A tyrosine, set where a charged loop runs into a strand, is the landmark of this site on dynein light chain roadblock. Beside it lie a largely nonpolar sheet and the target's N-terminal helix. The binder is a nanobody, numbered sequentially along its chain. All structures and outcomes here are model predictions, and none comes from an experiment.

Target: MAEVEETLKRIQSQKGVQGIIVVNSEGIPIKSTVDNSTTMQYAGLMHNLIMKARGTVRDIDPQNDLTFLRIRSKKNEIMVAPDKDYFLIVIQNPTE

Starting nanobody: QVQLVESGGGLVQAGGSLRLSCAASGYTDNFLIMGWFRQAPGKEREGVAAMILKIGLLLYADSVKGRFTISRDKGKNTVYLQMDSLKPEDTATYYCAALVISSSGKLTVHWGQGTQVTVSS

Predicted starting complex, target first:
């Protein structure tokens, strides 16, 4: 467990990454490189948003499924990648 | 079960190139991150390059950006590190690492045995 946290922080210390959060399929954080209040905020908000985005993709085409969501704002870029057992949130500096 | 095998290390003159490979076995669909770390004698292990596999995000240490390129085989859990314009300060043991999550949500880190890269002047 300490090895996982150390590895995530070394990855986060690479240029351009503000945070990495792993969340279970129910929206509960498993591991995070950022503080608890930020972790809980992102986990809850992104869980709700990705469920809506998946619904939208399937409403447009029932044979399709969302693979990831990218949200660019003035201060950062949030990338959310869903899976059946978890979803991954990466917060990074804007690159474009 | 998860096993990582590095290859491609060796001795090279400054300015030269090497390509490292890391083949992952143990057949899990839940590899989150694969990357390369290095450790020189007397120094701490440091991150070199990483890929967040699900989204294809590439991350590099400042010291190697523009010279090293991480990539993967499509559809495989194999990653590469192309190392160009090598410098003596790149001399280190290079380790492949993978962050894996189980269906129960357990996170584990797996390391290869390392491959030596030596850059002579």
């Amino acid at each position: 467990m300490a090895e996982v946290e150390e590895t995530l922080k070394r990855i986060q210390s690479q240029k351009g990454v503000q945070g990495i959060i792993v969340v279970n399929s129910e929206g509960i954080p498993i591991k995070s490189t950022v503080d608890n209040s930020t972790t809980m905020q992102y986990a809850g908000l992104m869980h709700n948003l990705i469920m809506k985005a998946r619904g939208t993709v399937r409403d447009i085409d029932p044979q399709n499924d969302l693979t990831f969501l990218r949200i660019r704002s003035k201060k950062n870029e949030i990338m959310v990648a869903p899976d059946k057992d978890y979803f991954l949130i990466v917060i990074q500096n804007p690159t474009e | 079960q998860v096993q990582l095998v590095e290859s491609g290390g060796g001795l090279v003159q400054a300015g030269g190139s090497l390509r490292l490979s890391c083949a992952a076995s143990g057949y899990t669909d839940n590899f989150l991150i694969m990357g390369w770390f290095r450790q020189a004698p007397g120094k701490e292990r440091e991150g070199v390059a990483a890929m967040i596999l699900k989204i294809g995000l590439l991350l590099y240490a400042d010291s190697v950006k523009g010279r090293f390129t991480i990539s993967r085989d499509k559809g495989k859990n194999t990653v590469y590190l192309q190392m160009d314009s090598l410098k003596p300060e790149d001399t280190a043991t290079y380790y492949c690492a993978a962050l894996v999550i189980s269906s129960s949500g357990k996170l584990t880190v797996h390391w290869g045995q390392g491959t030596q890269v030596t850059v002579s002047s």

Each trial is compared with the reference, the best design so far. Mutations are always in the binder.

## Trial 1: Position 99

Leu99 to Tyr, in CDR3, ranks lower. Leucine touches the target's Leu8, while tyrosine spreads over Val4, Thr7, Leu8 and Ile11 and adds hydrogen bonds. However, binder Tyr60 loses its backbone hydrogen bond to target Gln14. The ring may be too bulky to sit against this helix without shifting its neighbors.

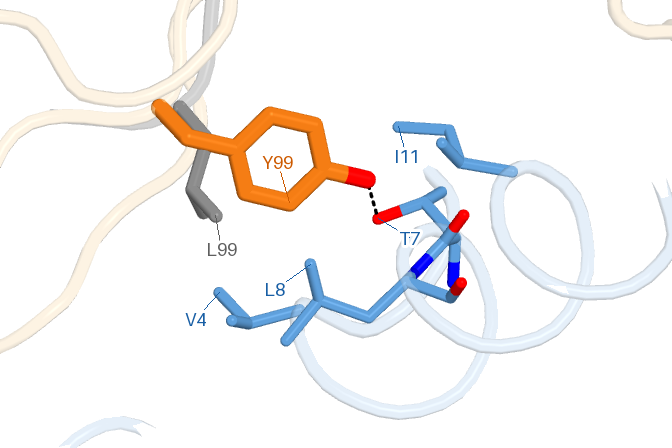
Leu99 to Tyr beside target Val4, Thr7, Leu8 and Ile11, with the old side chain gray, the new one orange and target residues blue. Only one of the repeated predictions is pictured each time, with dashes for its possible hydrogen bonds; the text goes by what most predictions agree on, which may be fewer bonds.

## Trial 2: All three CDRs

Ile33 to Gln, Ile55 to Leu, Leu57 to Phe and Gly105 to Leu together weaken the modelled interaction. The last three all reach more of the target, while binder Leu59 and Asp62 lose their contacts with target Gln14 and Lys15. Placing a polar glutamine against the target's Ile11 may also cost something, but no mutation is isolated.

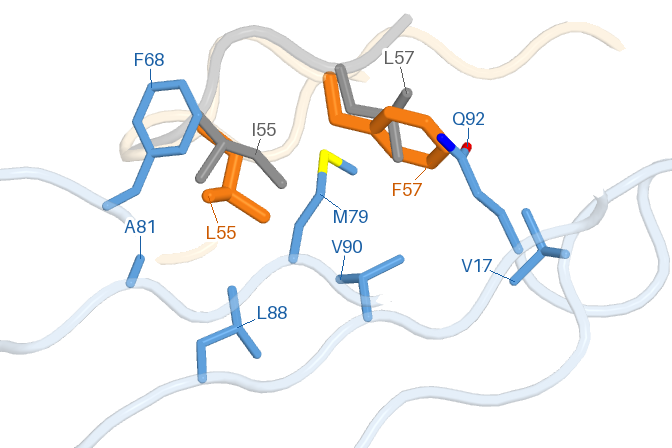
Ile55 to Leu and Leu57 to Phe, near target Phe68, Met79, Val90 and Gln92.

## Trial 3: CDR1 and CDR2

With Asn30 to His, Leu32 to Asn, Ile55 to Phe and Leu57 to Tyr, the design ranks far lower. No reliable pose emerges, so only the old contacts offer clues. Leu32 lay against target Val22 and Tyr86, a surface less suited to asparagine, and two new rings could crowd the sheet.

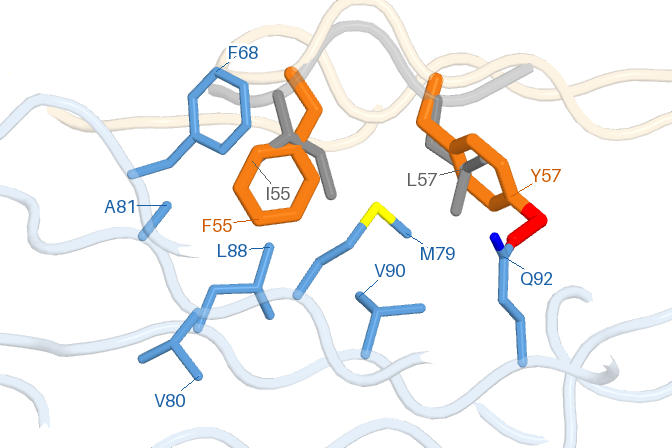
Ile55 to Phe and Leu57 to Tyr, with target Phe68, Met79, Val90 and Gln92.

## Trial 4: Two aspartates, a valine and a tyrosine

Asn30 to Asp, Leu32 to Val, Ile55 to Asp and Leu107 to Tyr also rank far lower. Again the binder cannot be placed with confidence. Plausibly, Asp55 brings charge to the greasy patch of target Phe68, Met79 and Ala81, while Asp30 faces a like charge at target Asp85. The starting design remains the reference.

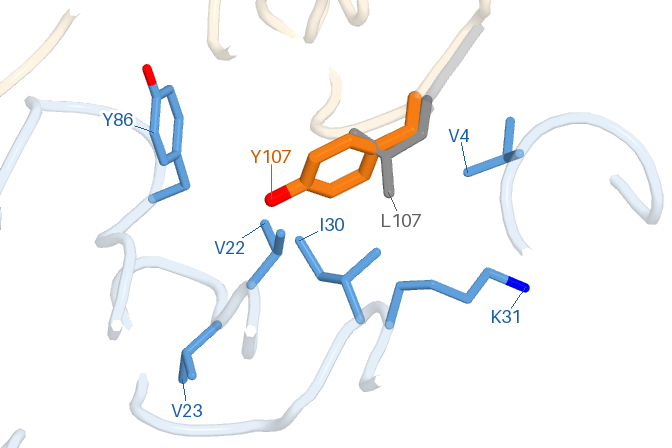
Leu107 to Tyr, laid onto the earlier design's pose, near target Val4, Ile30 and Lys31.

## Trial 5: Positions 55 and 105

Ile55 to Met with Gly105 to Ser makes the modelled interaction stronger. Methionine keeps isoleucine's contacts with target Phe68, Met79 and Ala81 and adds Val80, Leu88 and Val90, as a long, flexible side chain can. Serine rests on target Ile30, which glycine only grazed. Either could be responsible, and both enter the new reference.

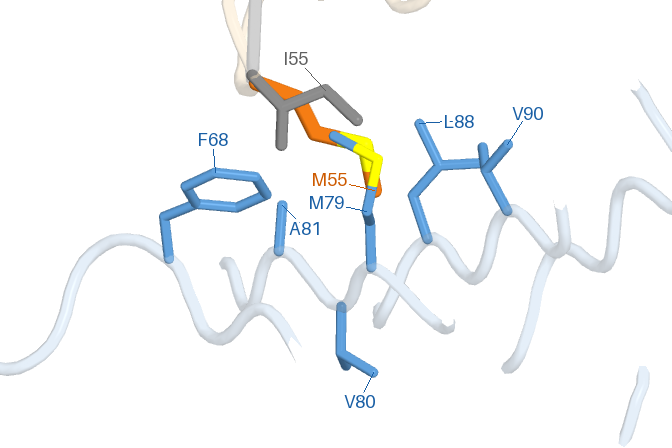
Ile55 to Met among target Phe68, Met79, Val80, Ala81, Leu88 and Val90.

## Trial 6: Position 59

Leu59 to Gly ranks higher. Leucine lay against target Gln14 and Val17, whereas glycine hardly meets the target. Nearby contacts rearrange: binder Gly47 gains a backbone hydrogen bond to target Arg10, and binder Ile33 moves from Ile11 to Thr7. Removing the side chain probably lets the helix settle differently against the nanobody. Gly59 is carried forward.

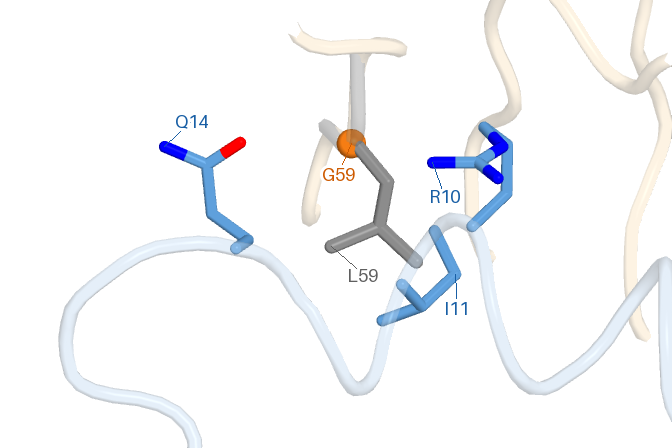
Leu59 to Gly, with the old binder laid onto the new pose, beside target Arg10, Ile11 and Gln14.

## Trial 7: Position 51

Met51 to Phe makes the modelled interaction much weaker. Both side chains merely brush target Ile11. Elsewhere, backbone hydrogen bonds appear and binder Leu99 leaves target Leu8, which hardly explains so large a drop. The ring may disturb the nanobody's own packing.

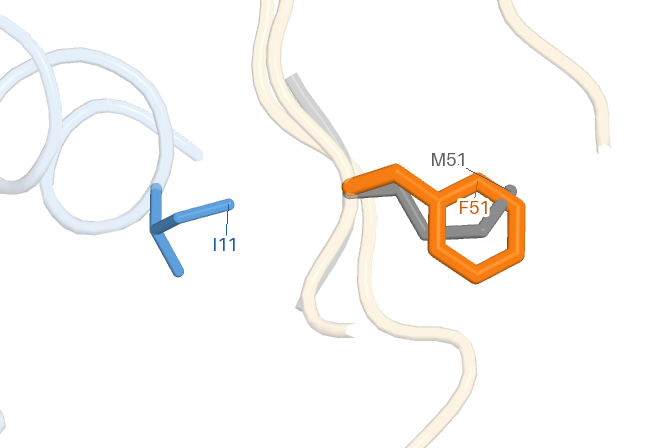
Met51 to Phe near target Ile11.

## Trial 8: CDR2 and CDR3

The combination of Ala50 to Met, Ile52 to Val, Leu99 to Phe and Leu107 to Ile ranks lower. Met50 trades target Arg10 and Ile11 for Thr7, the shorter Val52 no longer reaches Leu88, and Phe99 trades Leu8 for Glu3. Ile107 adds target Ile30. Extra bulk may displace the helix, consistent with the earlier tyrosine at 99.

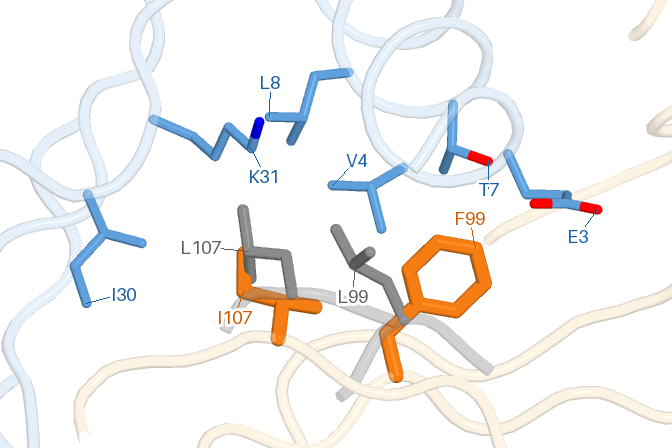
Leu99 to Phe and Leu107 to Ile, near target Glu3, Val4, Thr7, Leu8, Ile30 and Lys31.

## Trial 9: Positions 99 and 102

Leu99 to Ile with Ser102 to Thr leaves the ranking about level. Isoleucine keeps target Val4 and Thr7 but gives up Leu8, suggesting that this contact is dispensable. Neither residue at 102 engages the target consistently. The reference stays.

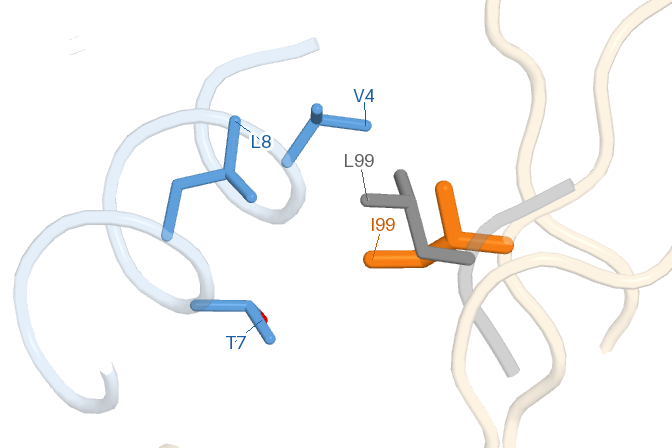
Leu99 to Ile beside target Val4, Thr7 and Leu8.

## Trial 10: Positions 57 and 105

After Leu57 to His and Ser105 to Arg, the design ranks far lower. It has no dependable pose. Leu57 covered target Ile11 and Val90, and Ser105 touched Ile30, so a polar ring and a long charged side chain may be poor matches for these nonpolar partners.

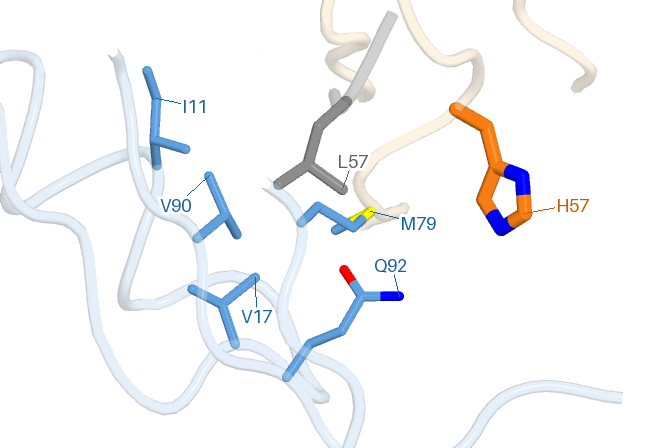
Leu57 to His near target Ile11, Val17, Met79, Val90 and Gln92.

## Trial 11: CDR1 and CDR3

Phe31 to Leu, Leu99 to Val, Ser102 to Thr and Leu107 to Val strengthen the modelled interaction. Val99 retains only target Val4, Val107 keeps Val4 and Lys31, and Thr102 skims Asp85.

The gains lie mainly in CDR1. Phe31 scarcely reached target Tyr86, but Leu31 forms a backbone hydrogen bond to it. Binder Tyr27 now hydrogen-bonds to target Lys84, Asp29 leans on that lysine, and Asn30 makes a backbone hydrogen bond to Asp83. Smaller side chains may let CDR1 approach the charged loop, though the credit cannot be divided. All four mutations join the reference.

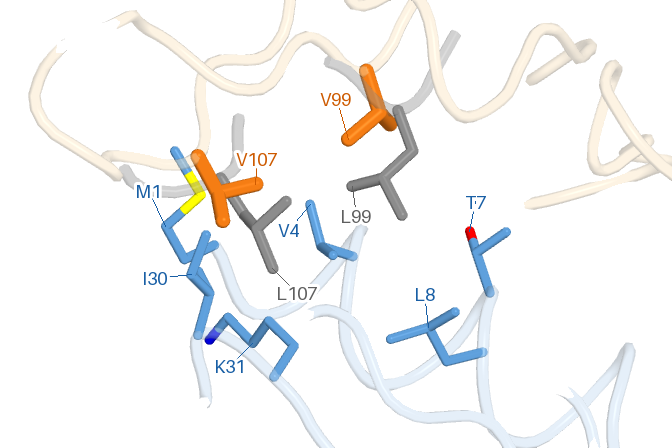
Leu107 to Val and Leu99 to Val, near target Val4, Thr7, Leu8, Ile30 and Lys31.

## Trial 12: Three serines and a leucine

Asp29 to Ser, Asn30 to Ser, Val99 to Leu and Thr108 to Ser rank lower. Asn30 was hydrogen-bonded along target Asp83, Lys84 and Asp85, whereas Ser30 simply rests on Asp85. Ser29 loses target Lys84, as does binder Tyr27. Leu99 regains target Thr7, and position 108 changes little. The dismantled polar network is the likeliest cost.

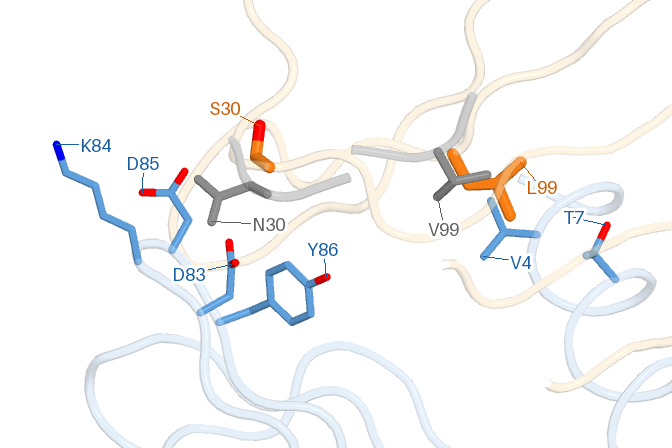
Asn30 to Ser and Val99 to Leu, with target Asp83 through Tyr86, Val4 and Thr7.

## Trial 13: Position 27 and CDR3

The modelled interaction gets weaker with Tyr27 to Ile, Ser103 to Asn, Ser105 to Arg and Val107 to Ile. Ile27 cannot supply tyrosine's hydrogen bond to target Lys84, and Asn103 makes no lasting contact. Arg105 gives up serine's hydrogen bond to target Asn24 and shifts from Ile30 to Ile28. Ile107 adds target Met1 and Ile30, apparently too little to offset these losses and those of the backbone bonds at binder positions 30 and 31.

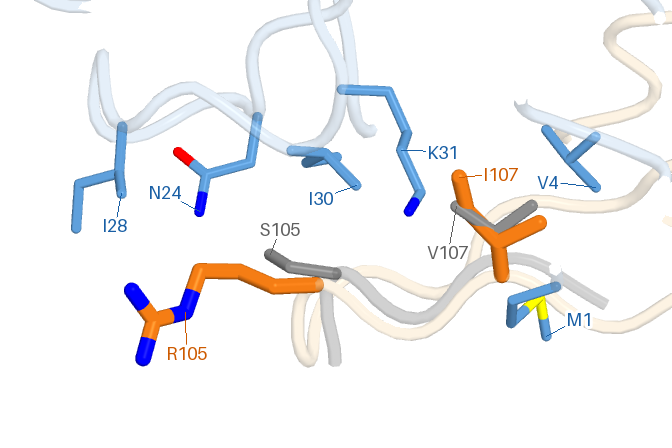
Val107 to Ile and Ser105 to Arg, near target Val4, Asn24, Ile28, Ile30 and Lys31.

## Trial 14: Position 54

Reversing a charge, Lys54 to Asp, ranks lower. Lysine forms a salt bridge with target Asp83 and a hydrogen bond to the backbone of Pro82. Aspartate bonds to target Tyr86 but puts negative charge beside Asp83, and CDR1 hydrogen bonds disappear too. This single mutation suggests that the lysine helps hold the binder against the whole loop.

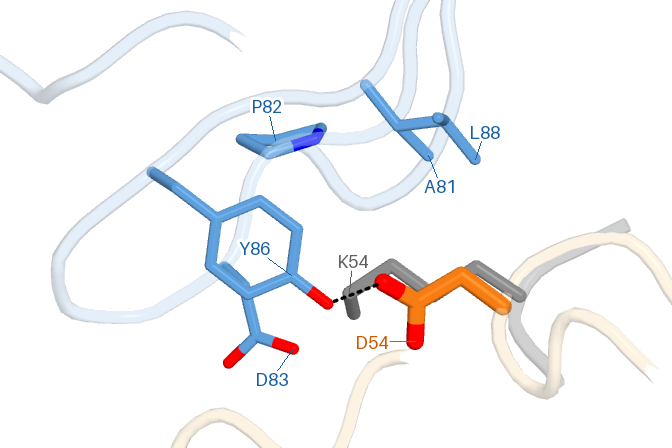
Lys54 to Asp beside target Ala81, Pro82, Asp83 and Tyr86.

## Trial 15: Positions 52 and 108

Ile52 to Leu with Thr108 to Tyr makes no clear difference to the ranking. Leucine keeps target Ile11 and Ile20 and adds Leu88, while tyrosine finds no stable partner. Position 52 seems to accept either isomer, and the reference is unchanged.

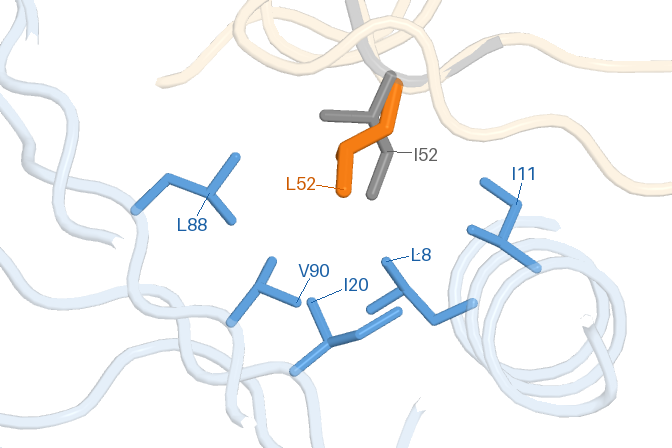
Ile52 to Leu among target Leu8, Ile11, Ile20, Leu88 and Val90.

## Trial 16: Position 101

Ile101 to Gln weakens the modelled interaction sharply. Isoleucine sits against target Val22 and Tyr86. Glutamine leaves both for Ile30 and a hydrogen bond to the backbone of Asp85, while binder Tyr27 and Asn30 lose hydrogen bonds to the charged loop. One new polar bond appears a poor exchange for a hydrophobic anchor.

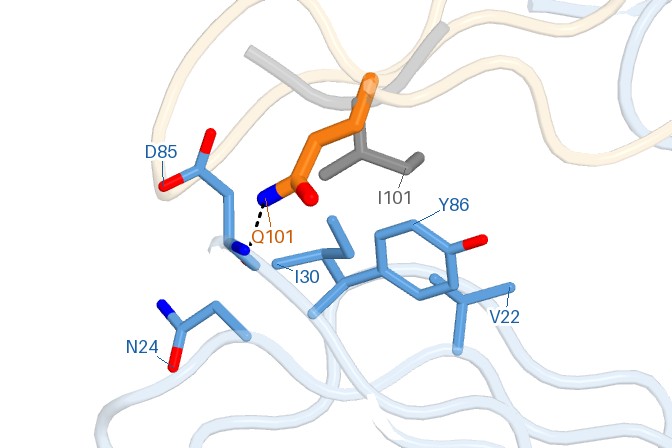
Ile101 to Gln near target Val22, Ile30, Asp85 and Tyr86.

## What the target wants

The best design comes from trial 11. It ranks far above the start, has a confidently predicted interface, and carries Leu31, Met55, Gly59, Val99, Thr102, Ser105 and Val107.

Final nanobody: QVQLVESGGGLVQAGGSLRLSCAASGYTDNLLIMGWFRQAPGKEREGVAAMILKMGLLGYADSVKGRFTISRDKGKNTVYLQMDSLKPEDTATYYCAAVVITSSSKVTVHWGQGTQVTVSS

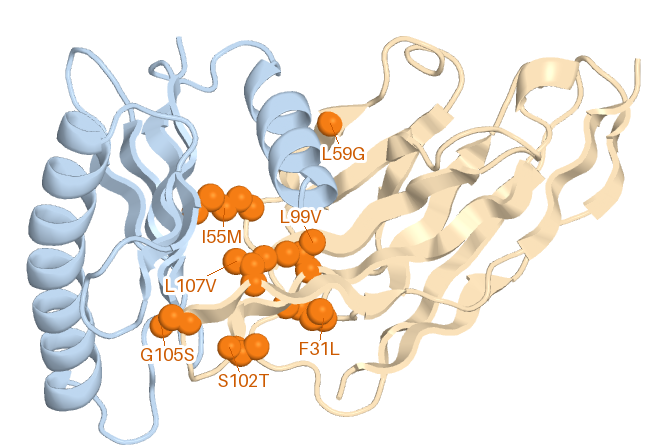
The whole final complex, target pale blue and binder pale orange, with side chains that differ from the start as orange spheres.

The predictions favor aliphatic side chains over the target's sheet: binder Ile101 and Leu32 around Tyr86, flexible Met55 between Phe68 and Val90, leucine at 57, and isoleucine or leucine at 52. The target's charged loop calls for polar partners, with binder Lys54 opposite Asp83 and Tyr27 and Asn30 supplying hydrogen bonds. Near the target's helix, the favored design stays compact, with glycine at 59 and valines at 99 and 107, while a small serine at 105 meets target Asn24.

The predictions argue against glutamine at 101, negative charge at 54 and aromatic rings at 51 or 99. Grouped mutations also caution against aspartate at 55 and arginine at 105. Added contacts alone are a poor guide, especially when they come at the expense of CDR1's hydrogen bonds.